Side-chain requirements of a minibinder against HypA

The site considered here on HypA, a [NiFe] hydrogenase nickel incorporation protein from Reinekea, mixes exposed nonpolar side chains with backbone groups and carboxylates across several loops and strands. A binder must cover the former while compensating any polar group that it strips of water. Nothing here has been assayed: all structures and effects on binding are computed predictions.

Target sequence: MHELSLCQALVTLVRERVGPRPITQLRRITVAIGSLAGVDADAFAFAFGAIRDQALHTACQLELVSVAAMAVCDNCGRRGAIVYASAGCVRCGHWPLVLEPGGDDIYLSDLQFIDSGCDINSIQ

Starting minibinder, 64 residues: MLELERRRYQFIFPFKSDEEAKRKVEFLEEEYEEVEIYPLIKTLKSGEKVIILLVFIYEYVPIN

Predicted complex (target, then binder):
Amino acid sequence: MHELSLCQALVTLVRERVGPRPITQLRRITVAIGSLAGVDADAFAFAFGAIRDQALHTACQLELVSVAAMAVCDNCGRRGAIVYASAGCVRCGHWPLVLEPGGDDIYLSDLQFIDSGCDINSIQ
Amino acid sequence: MLELERRRYQFIFPFKSDEEAKRKVEFLEEEYEEVEIYPLIKTLKSGEKVIILLVFIYEYVPIN
């Protein structure tokens, strides 16, 4: 399954970024999904849940963030989100449009490690 | 009773020229009832620009 393969690649990248730290210190993974990436967010989250316990740890959370694909028209200079209803520029009809990075991709956006929810000083 | 689900398939087609891309667009629009086609210029990490068609094809398939 496409989403499962993406999740496995994500885990590999995450482990590289965690490095020598214990994997149990990883609290949250943030993944950006571009609107034209061709990735079903629900399917991706489901695939992540299926491999999380073995590949990472049970308490690791996944956060998915949507990123609108943006393009620029070389003919009239208009910049805007790519929408289904129009293959070309909505103002002048010109195509192809110049795609800005990120809108057609899925990528690791952030890693959050466990902070103590109870600072020693706050236990008082 | 026949229940259907909507499935989405993604394709990326690279092209050397606008004419080739336009012919492919016409073919896809005739071949599929529900298709989204995004003709784009993508800049590769090398700085090279390529023409691509990002295509989503939708089909309804039986669940049962």
């Amino acid at each position: 399954m496409h989403e499962l393969s993406l999740c496995q690649a994500l885990v590999t990248l995450v482990r590289e970024r965690v490095g020598p730290r214990p994997i149990t210190q990883l609290r949250r993974i943030t993944v950006a999904i571009g609107s034209l990436a061709g990735v079903d967010a629900d399917a991706f989250a489901f695939a992540f849940g299926a491999i999380r316990d073995q590949a990472l740890h049970t308490a690791c959370q996944l956060e998915l963030v949507s990123v609108a694909a943006m393009a620029v028209c070389d003919n009239c200079g208009r910049r805007g989100a790519i929408v289904y209803a129009s293959a070309g520029c909505v103002r002048c009809g010109h195509w192809p449009l110049v795609l800005e990075p990120g809108g057609d991709d899925i990528y690791l956006s952030d890693l959050q490690f466990i902070d103590s929810g109870c600072d020693i000083n706050s236990i008082q | 009773m026949l229940e259907l689900e909507r499935r989405r398939y993604q394709f990326i087609f690279p092209f050397k020229s606008d004419e080739e891309a336009k012919r492919k667009v016409e073919f896809l629009e005739e071949e599929y009832e529900e298709v989204e086609i995004y003709p784009l210029i993508k800049t590769l990490k090398s700085g090279e620009k390529v023409i691509i068609l990002l295509v989503f094809i939708y089909e309804y398939v039986p669940i049962n």

In the starting model, strand 2 of the binder pairs with the target strand carrying L97 and L99. Binder helix 1 lies beside target W95, and strands 1 and 3 meet the target loop containing L36 and G38. Each mutant is compared with the working design, the best sequence up to that point, and every replacement is in the binder.

(1) E36I changes a strand 2 glutamate that rests against target Y84. The replacement is predicted to be neutral and is not kept. The isoleucine meets target A85 instead, binder Y38 also shifts from Y84 to A85, and binder I37 gains a backbone hydrogen bond with target S86. The contacts appear to be exchanged without net benefit.

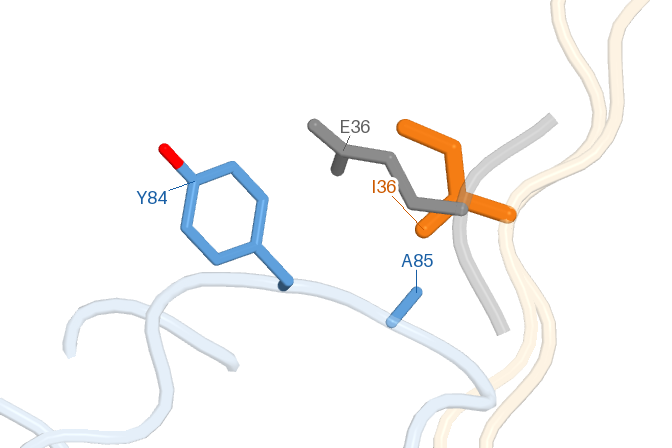
E36I beside target Y84 and A85, with the old side chain in gray, the new one in orange and target residues in blue. Each close-up shows one of several predicted models, with close polar atoms joined by dashes; the text goes by what most predictions agree on, which may be fewer bonds.

(2) L40K puts a charged side chain in place of the strand 2 leucine that contacts target L99. The mutant ranks worse and is set aside. It cannot be placed reliably on the target, so the reason is conjectural, but a nonpolar neighbor would offer little compensation for desolvating an ammonium group.

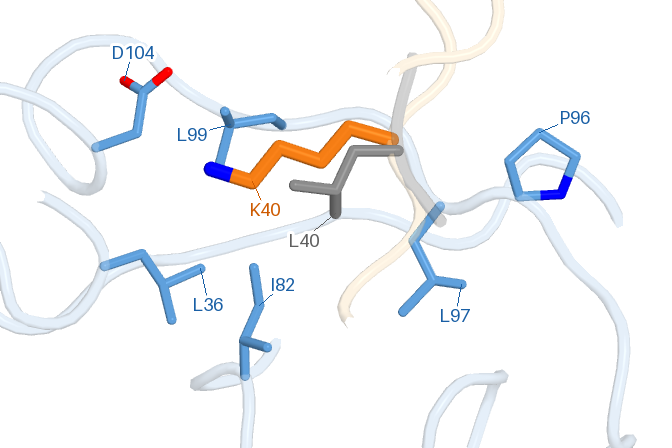
L40K overlaid on the working design's pose, near target I82, L97 and L99.

(3) L40W exchanges the same leucine, with its contact to target L99, for a large aromatic residue. This mutant is expected to be a weaker binder, and leucine stays. No dependable complex emerges. Since tryptophan is also hydrophobic, the position probably selects for size and shape as well.

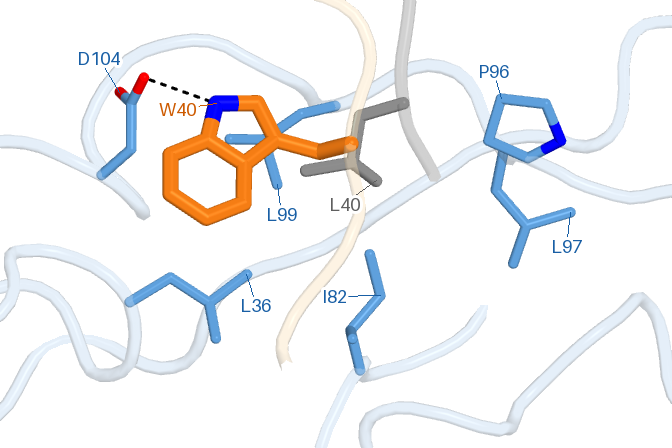
L40W among target I82, L97 and L99.

(4) I41F alters the strand 2 residue whose side chain touches target P96 and V98 and whose backbone hydrogen bonds to target L97 and L99. The calculation disfavors it, and it is dropped. The binding geometry is uncertain, but a rigid ring may fit poorly where the strands pair, and the β-branching that suits a strand is lost.

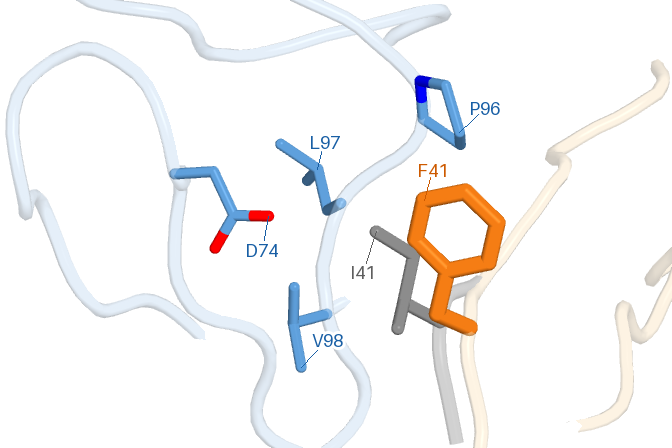
I41F with target P96, L97 and V98.

(5) L54V shortens a strand 3 leucine that lies against target L36. The ranking is essentially unchanged, so the working design stands. Valine only grazes that leucine and binder F56 loses target G38, while binder L40 gains target I82. Close contact from position 54 thus seems dispensable, or readily offset.

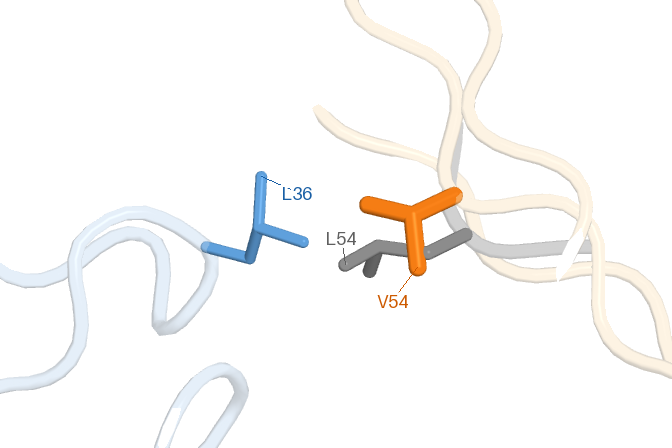
L54V next to target L36.

(6) L40E/I41L changes adjacent strand 2 residues, the first touching target L99 and the second target P96 and V98 at the strand pairing. The combination is predicted to be deleterious and is not retained. There is no trustworthy structure to interpret. A carboxylate in nonpolar surroundings is a plausible cost, although its effect cannot be separated from the altered branching at position 41.

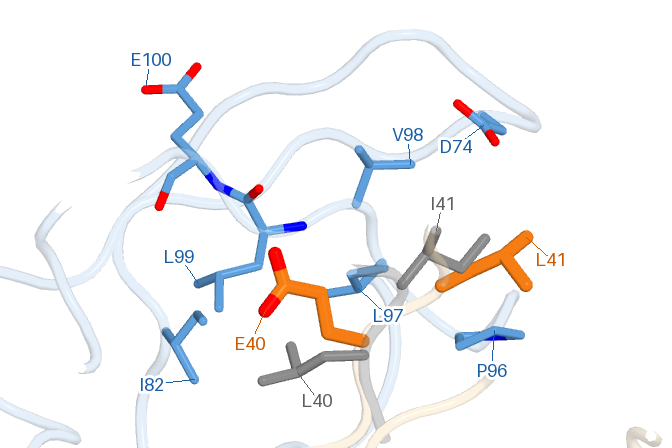
L40E/I41L overlaid on the working design's pose, with target I82, P96, V98 and L99.

(7) D18I/P39L replaces a helix 1 aspartate that only brushes target P96 and a strand 2 proline that contacts target A87 and W95. The mutant ranks about level with the working design, and neither replacement is kept. Binder I18 now rests on target P96, and binder L39 on target W95 and P96. Either the added nonpolar contact is worth little or the two effects cancel.

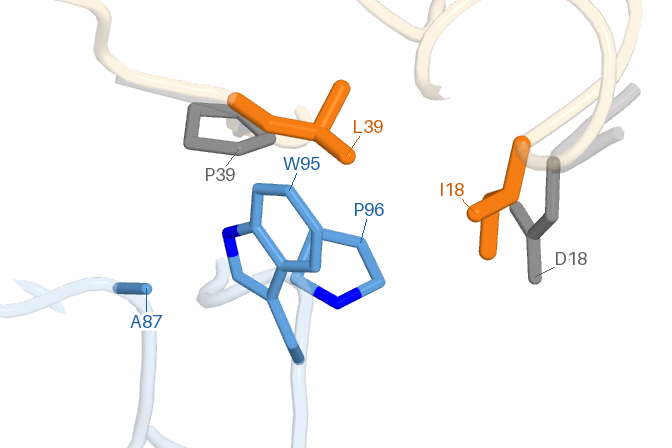
D18I/P39L near target A87, W95 and P96.

(8) Q10E/Y38W changes a strand 1 glutamine at the fringe of target A37 and G38, together with the strand 2 tyrosine that contacts target L36, I82 and Y84. Weaker binding is expected, and both original residues remain. The model does not settle on a credible complex. The bulkier ring, the new charge or both could be responsible.

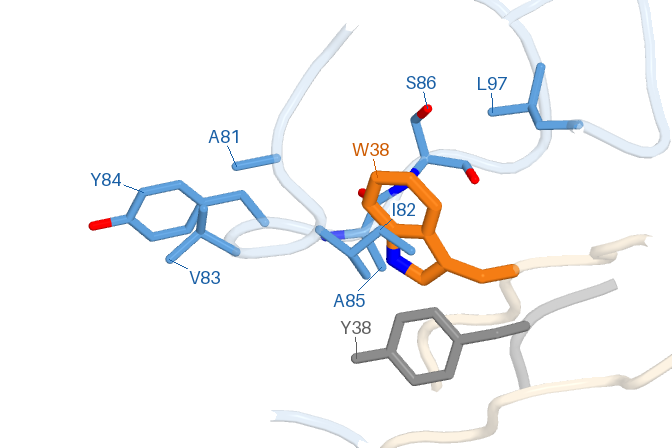
Y38W beside target I82, Y84 and A85.

(9) K22N/L40Y replaces a helix 1 lysine lying against target W95 and the leucine that touches target L99. The pair is disfavored by the calculation and discarded. Its placement on the target is unresolved. A poor fit for tyrosine would agree with L40W, but the shorter asparagine may also give up contact with the target tryptophan.

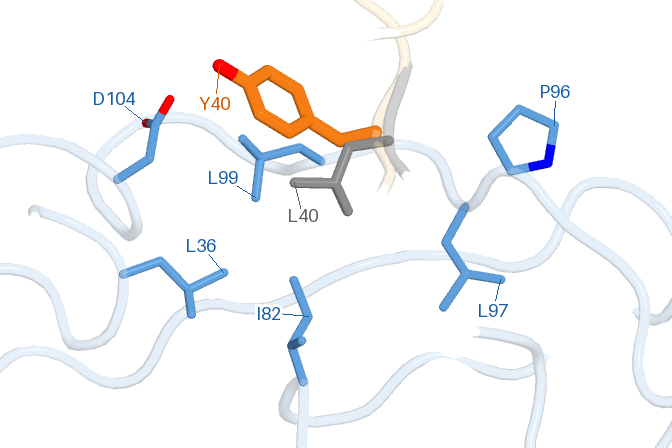
L40Y overlaid on the working design's pose, among target I82, L97 and L99.

(10) D18K reverses the charge of the helix 1 residue that lightly touches target P96. The mutant ranks far better and becomes the working design. The lysine lies along target W95 and P96 and hydrogen bonds to the backbone of W95, while binder P39 trades target A87 for S86. Lysine probably suits this spot because its methylene chain can cover the rings while its amine reaches a carbonyl, which neither aspartate nor isoleucine can do.

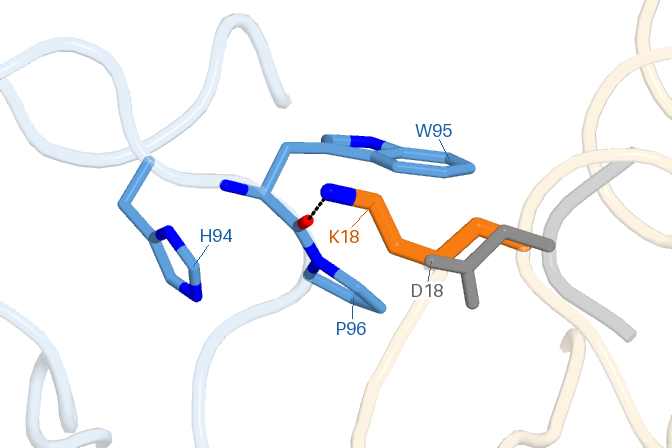
D18K with target H94, W95 and P96.

(11) I12R introduces arginine at a strand 1 position that has no consistent contact with the target. It is predicted to be beneficial and is carried forward with D18K. The arginine forms a salt bridge with target D104 and a hydrogen bond to its backbone. Elsewhere, binder Q10 gains target G38, binder L40 gains target L97, and binder P39 loses target S86. The likely advantage is a positive side chain long enough to reach the acidic loop residue.

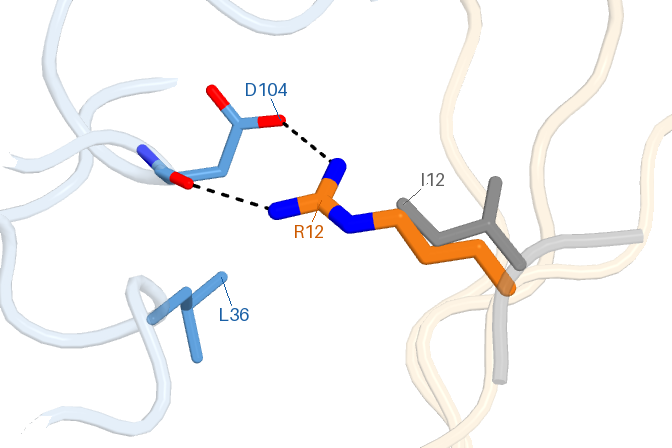
I12R near target L36 and D104.

(12) I41A/F56Y truncates the isoleucine against target P96 and V98 and adds a hydroxyl to the strand 3 phenylalanine against target L36 and G38. The mutant is expected to be a much weaker binder and is rejected. Alanine keeps the same neighbors and strand pairing, whereas tyrosine exchanges its ring contacts for a hydrogen bond to the backbone of target L36. Binder Q10, K18 and L40 lose contact with target G38, P96 and L97, respectively, though binder A21 gains target W95. Reduced nonpolar burial is a reasonable explanation, but neither replacement can be singled out.

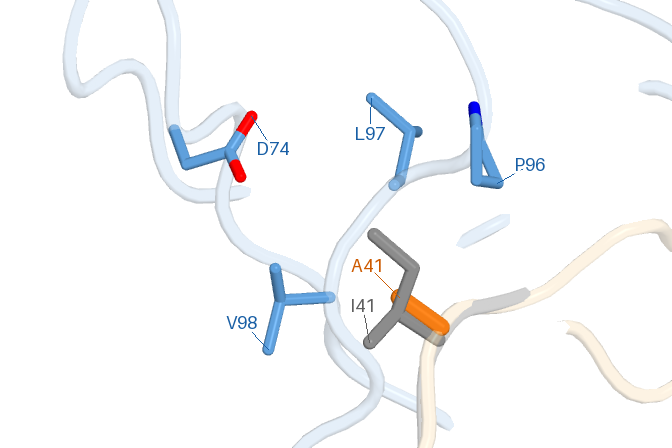
I41A with target P96, L97 and V98.

(13) V25I/L54I enlarges a helix 1 valine with no persistent target contact and moves the branch point of the leucine touching target L36. The calculation favors the pair, and both join the working design. Binder I25 reaches target W95, binder I54 still meets target L36, and binder R12 gains a hydrogen bond to that leucine's backbone. Fuller coverage of the tryptophan and a better fit to the loop may each contribute, since neither replacement is examined alone.

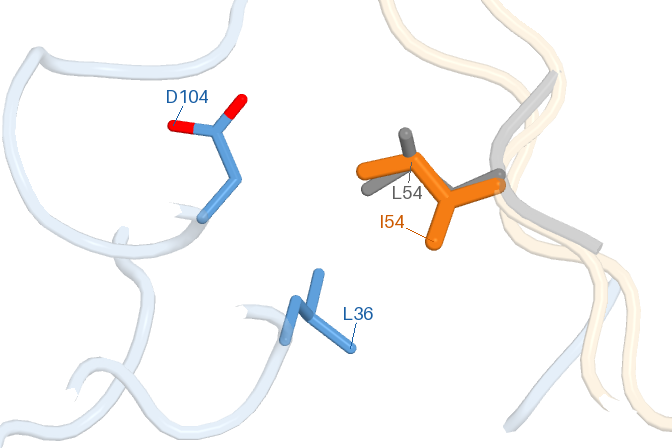
L54I beside target L36 and D104.

(14) L40Y, now on its own, replaces a leucine that contacts target I82, L97 and L99. It is predicted to be strongly deleterious, so leucine is retained. The tyrosine touches target L36, I82, L99 and D104, hydrogen bonding to the last, but leaves L97. Binder R12 loses its salt bridge to target D104 and its bond to target L36, and binder R8 loses its bond to target G38. The ring seems to disrupt this polar network, at a cost that new contacts from binder I37 and Y38 to target A85 and V83 do not repay.

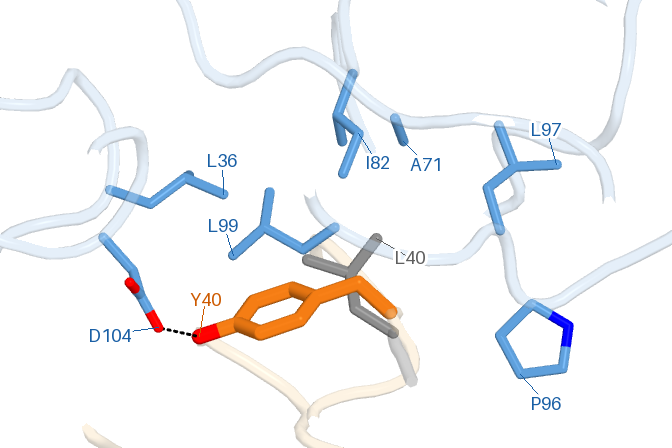
L40Y among target L36, I82, L97, L99 and D104.

(15) E36K reverses the charge of the strand 2 glutamate, which now lies against target A85. The predicted effect is neutral, and glutamate stays. Lysine makes the same contact, suggesting that charge matters little here.

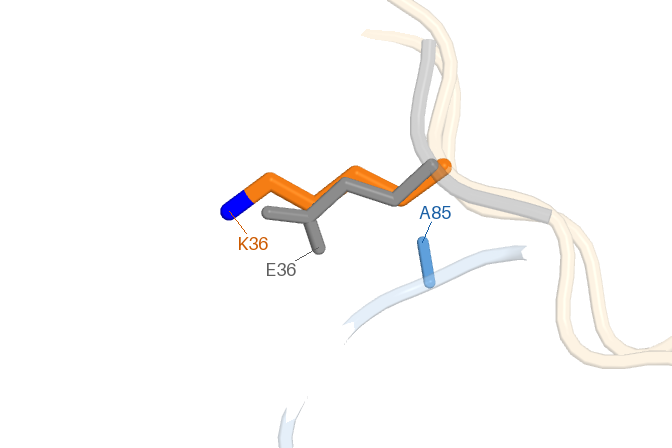
E36K next to target A85.

(16) E36L places a nonpolar side chain at the same position beside target A85. The calculation shows no real preference, and the working design is unchanged. Leucine also touches that alanine. Together with the isoleucine and lysine mutants, this points to a permissive position.

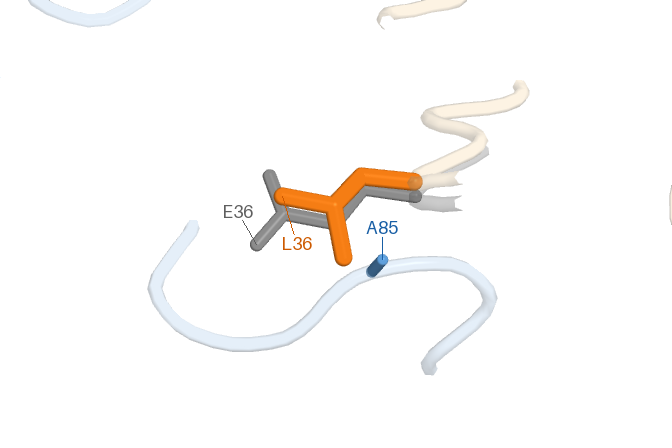
E36L next to target A85.

(17) K18V replaces the helix 1 lysine that covers target W95 and P96 and bonds to the W95 backbone. The mutant ranks worse and is not adopted. Valine keeps only the nonpolar contact with the tryptophan, and binder Q10 leaves target G38 to hydrogen bond with the backbone of target L36. The result supports the inference that position 18 benefits from both reach and a hydrogen bond donor.

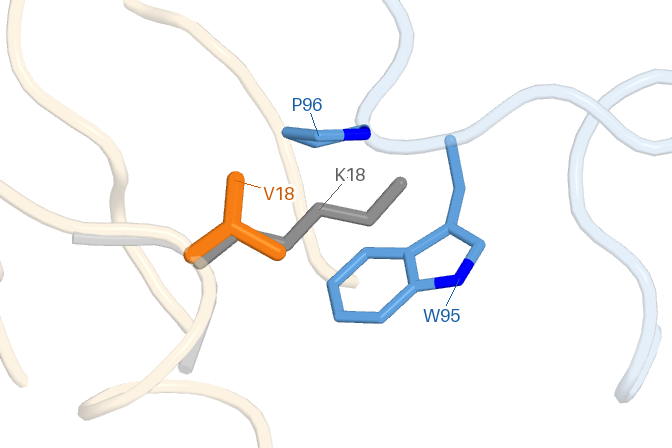
K18V with target W95 and P96.

The best design overall is I12R/D18K/V25I/L54I, obtained as mutant 13. It ranks far better than the starting sequence, and its interface is predicted with confidence.

Final sequence: MLELERRRYQFRFPFKSKEEAKRKIEFLEEEYEEVEIYPLIKTLKSGEKVIILIVFIYEYVPIN

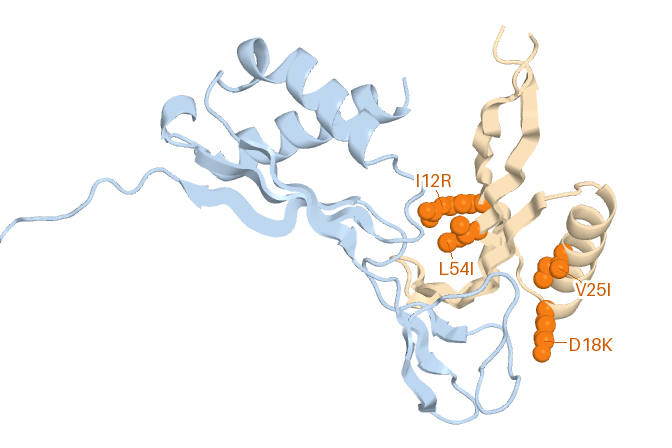
The final complex, with the target in pale blue, the binder in pale orange and the side chains of I12R/D18K/V25I/L54I as orange spheres.

The predictions favor a binder built around strand 2, with backbone hydrogen bonds from I41 to target L97 and L99 and from I37 to target S86. Medium-sized aliphatic side chains suit the center, with binder L40 against target I82, L97 and L99 and binder I41 against target P96 and V98. Charged or aromatic residues at position 40 and phenylalanine at 41 are best avoided. Binder Y38, I54 and F56 cover target L36. Position 54 tolerates different aliphatic residues, while the case for keeping the two aromatics rests only on double mutants.

Around this center, the calculations prefer long, positively charged side chains where they have a specific partner: lysine at binder position 18 for target W95 and P96, and arginine at 12 for target D104, which also pairs with binder K42. Binder K22 and I25 further cover target W95, and binder R8 and Q10 bond to the backbone of target G38. Binder position 36 is indifferent to the replacements tried. New contacts alone do not ensure stronger predicted binding, particularly when they displace existing hydrogen bonds and salt bridges.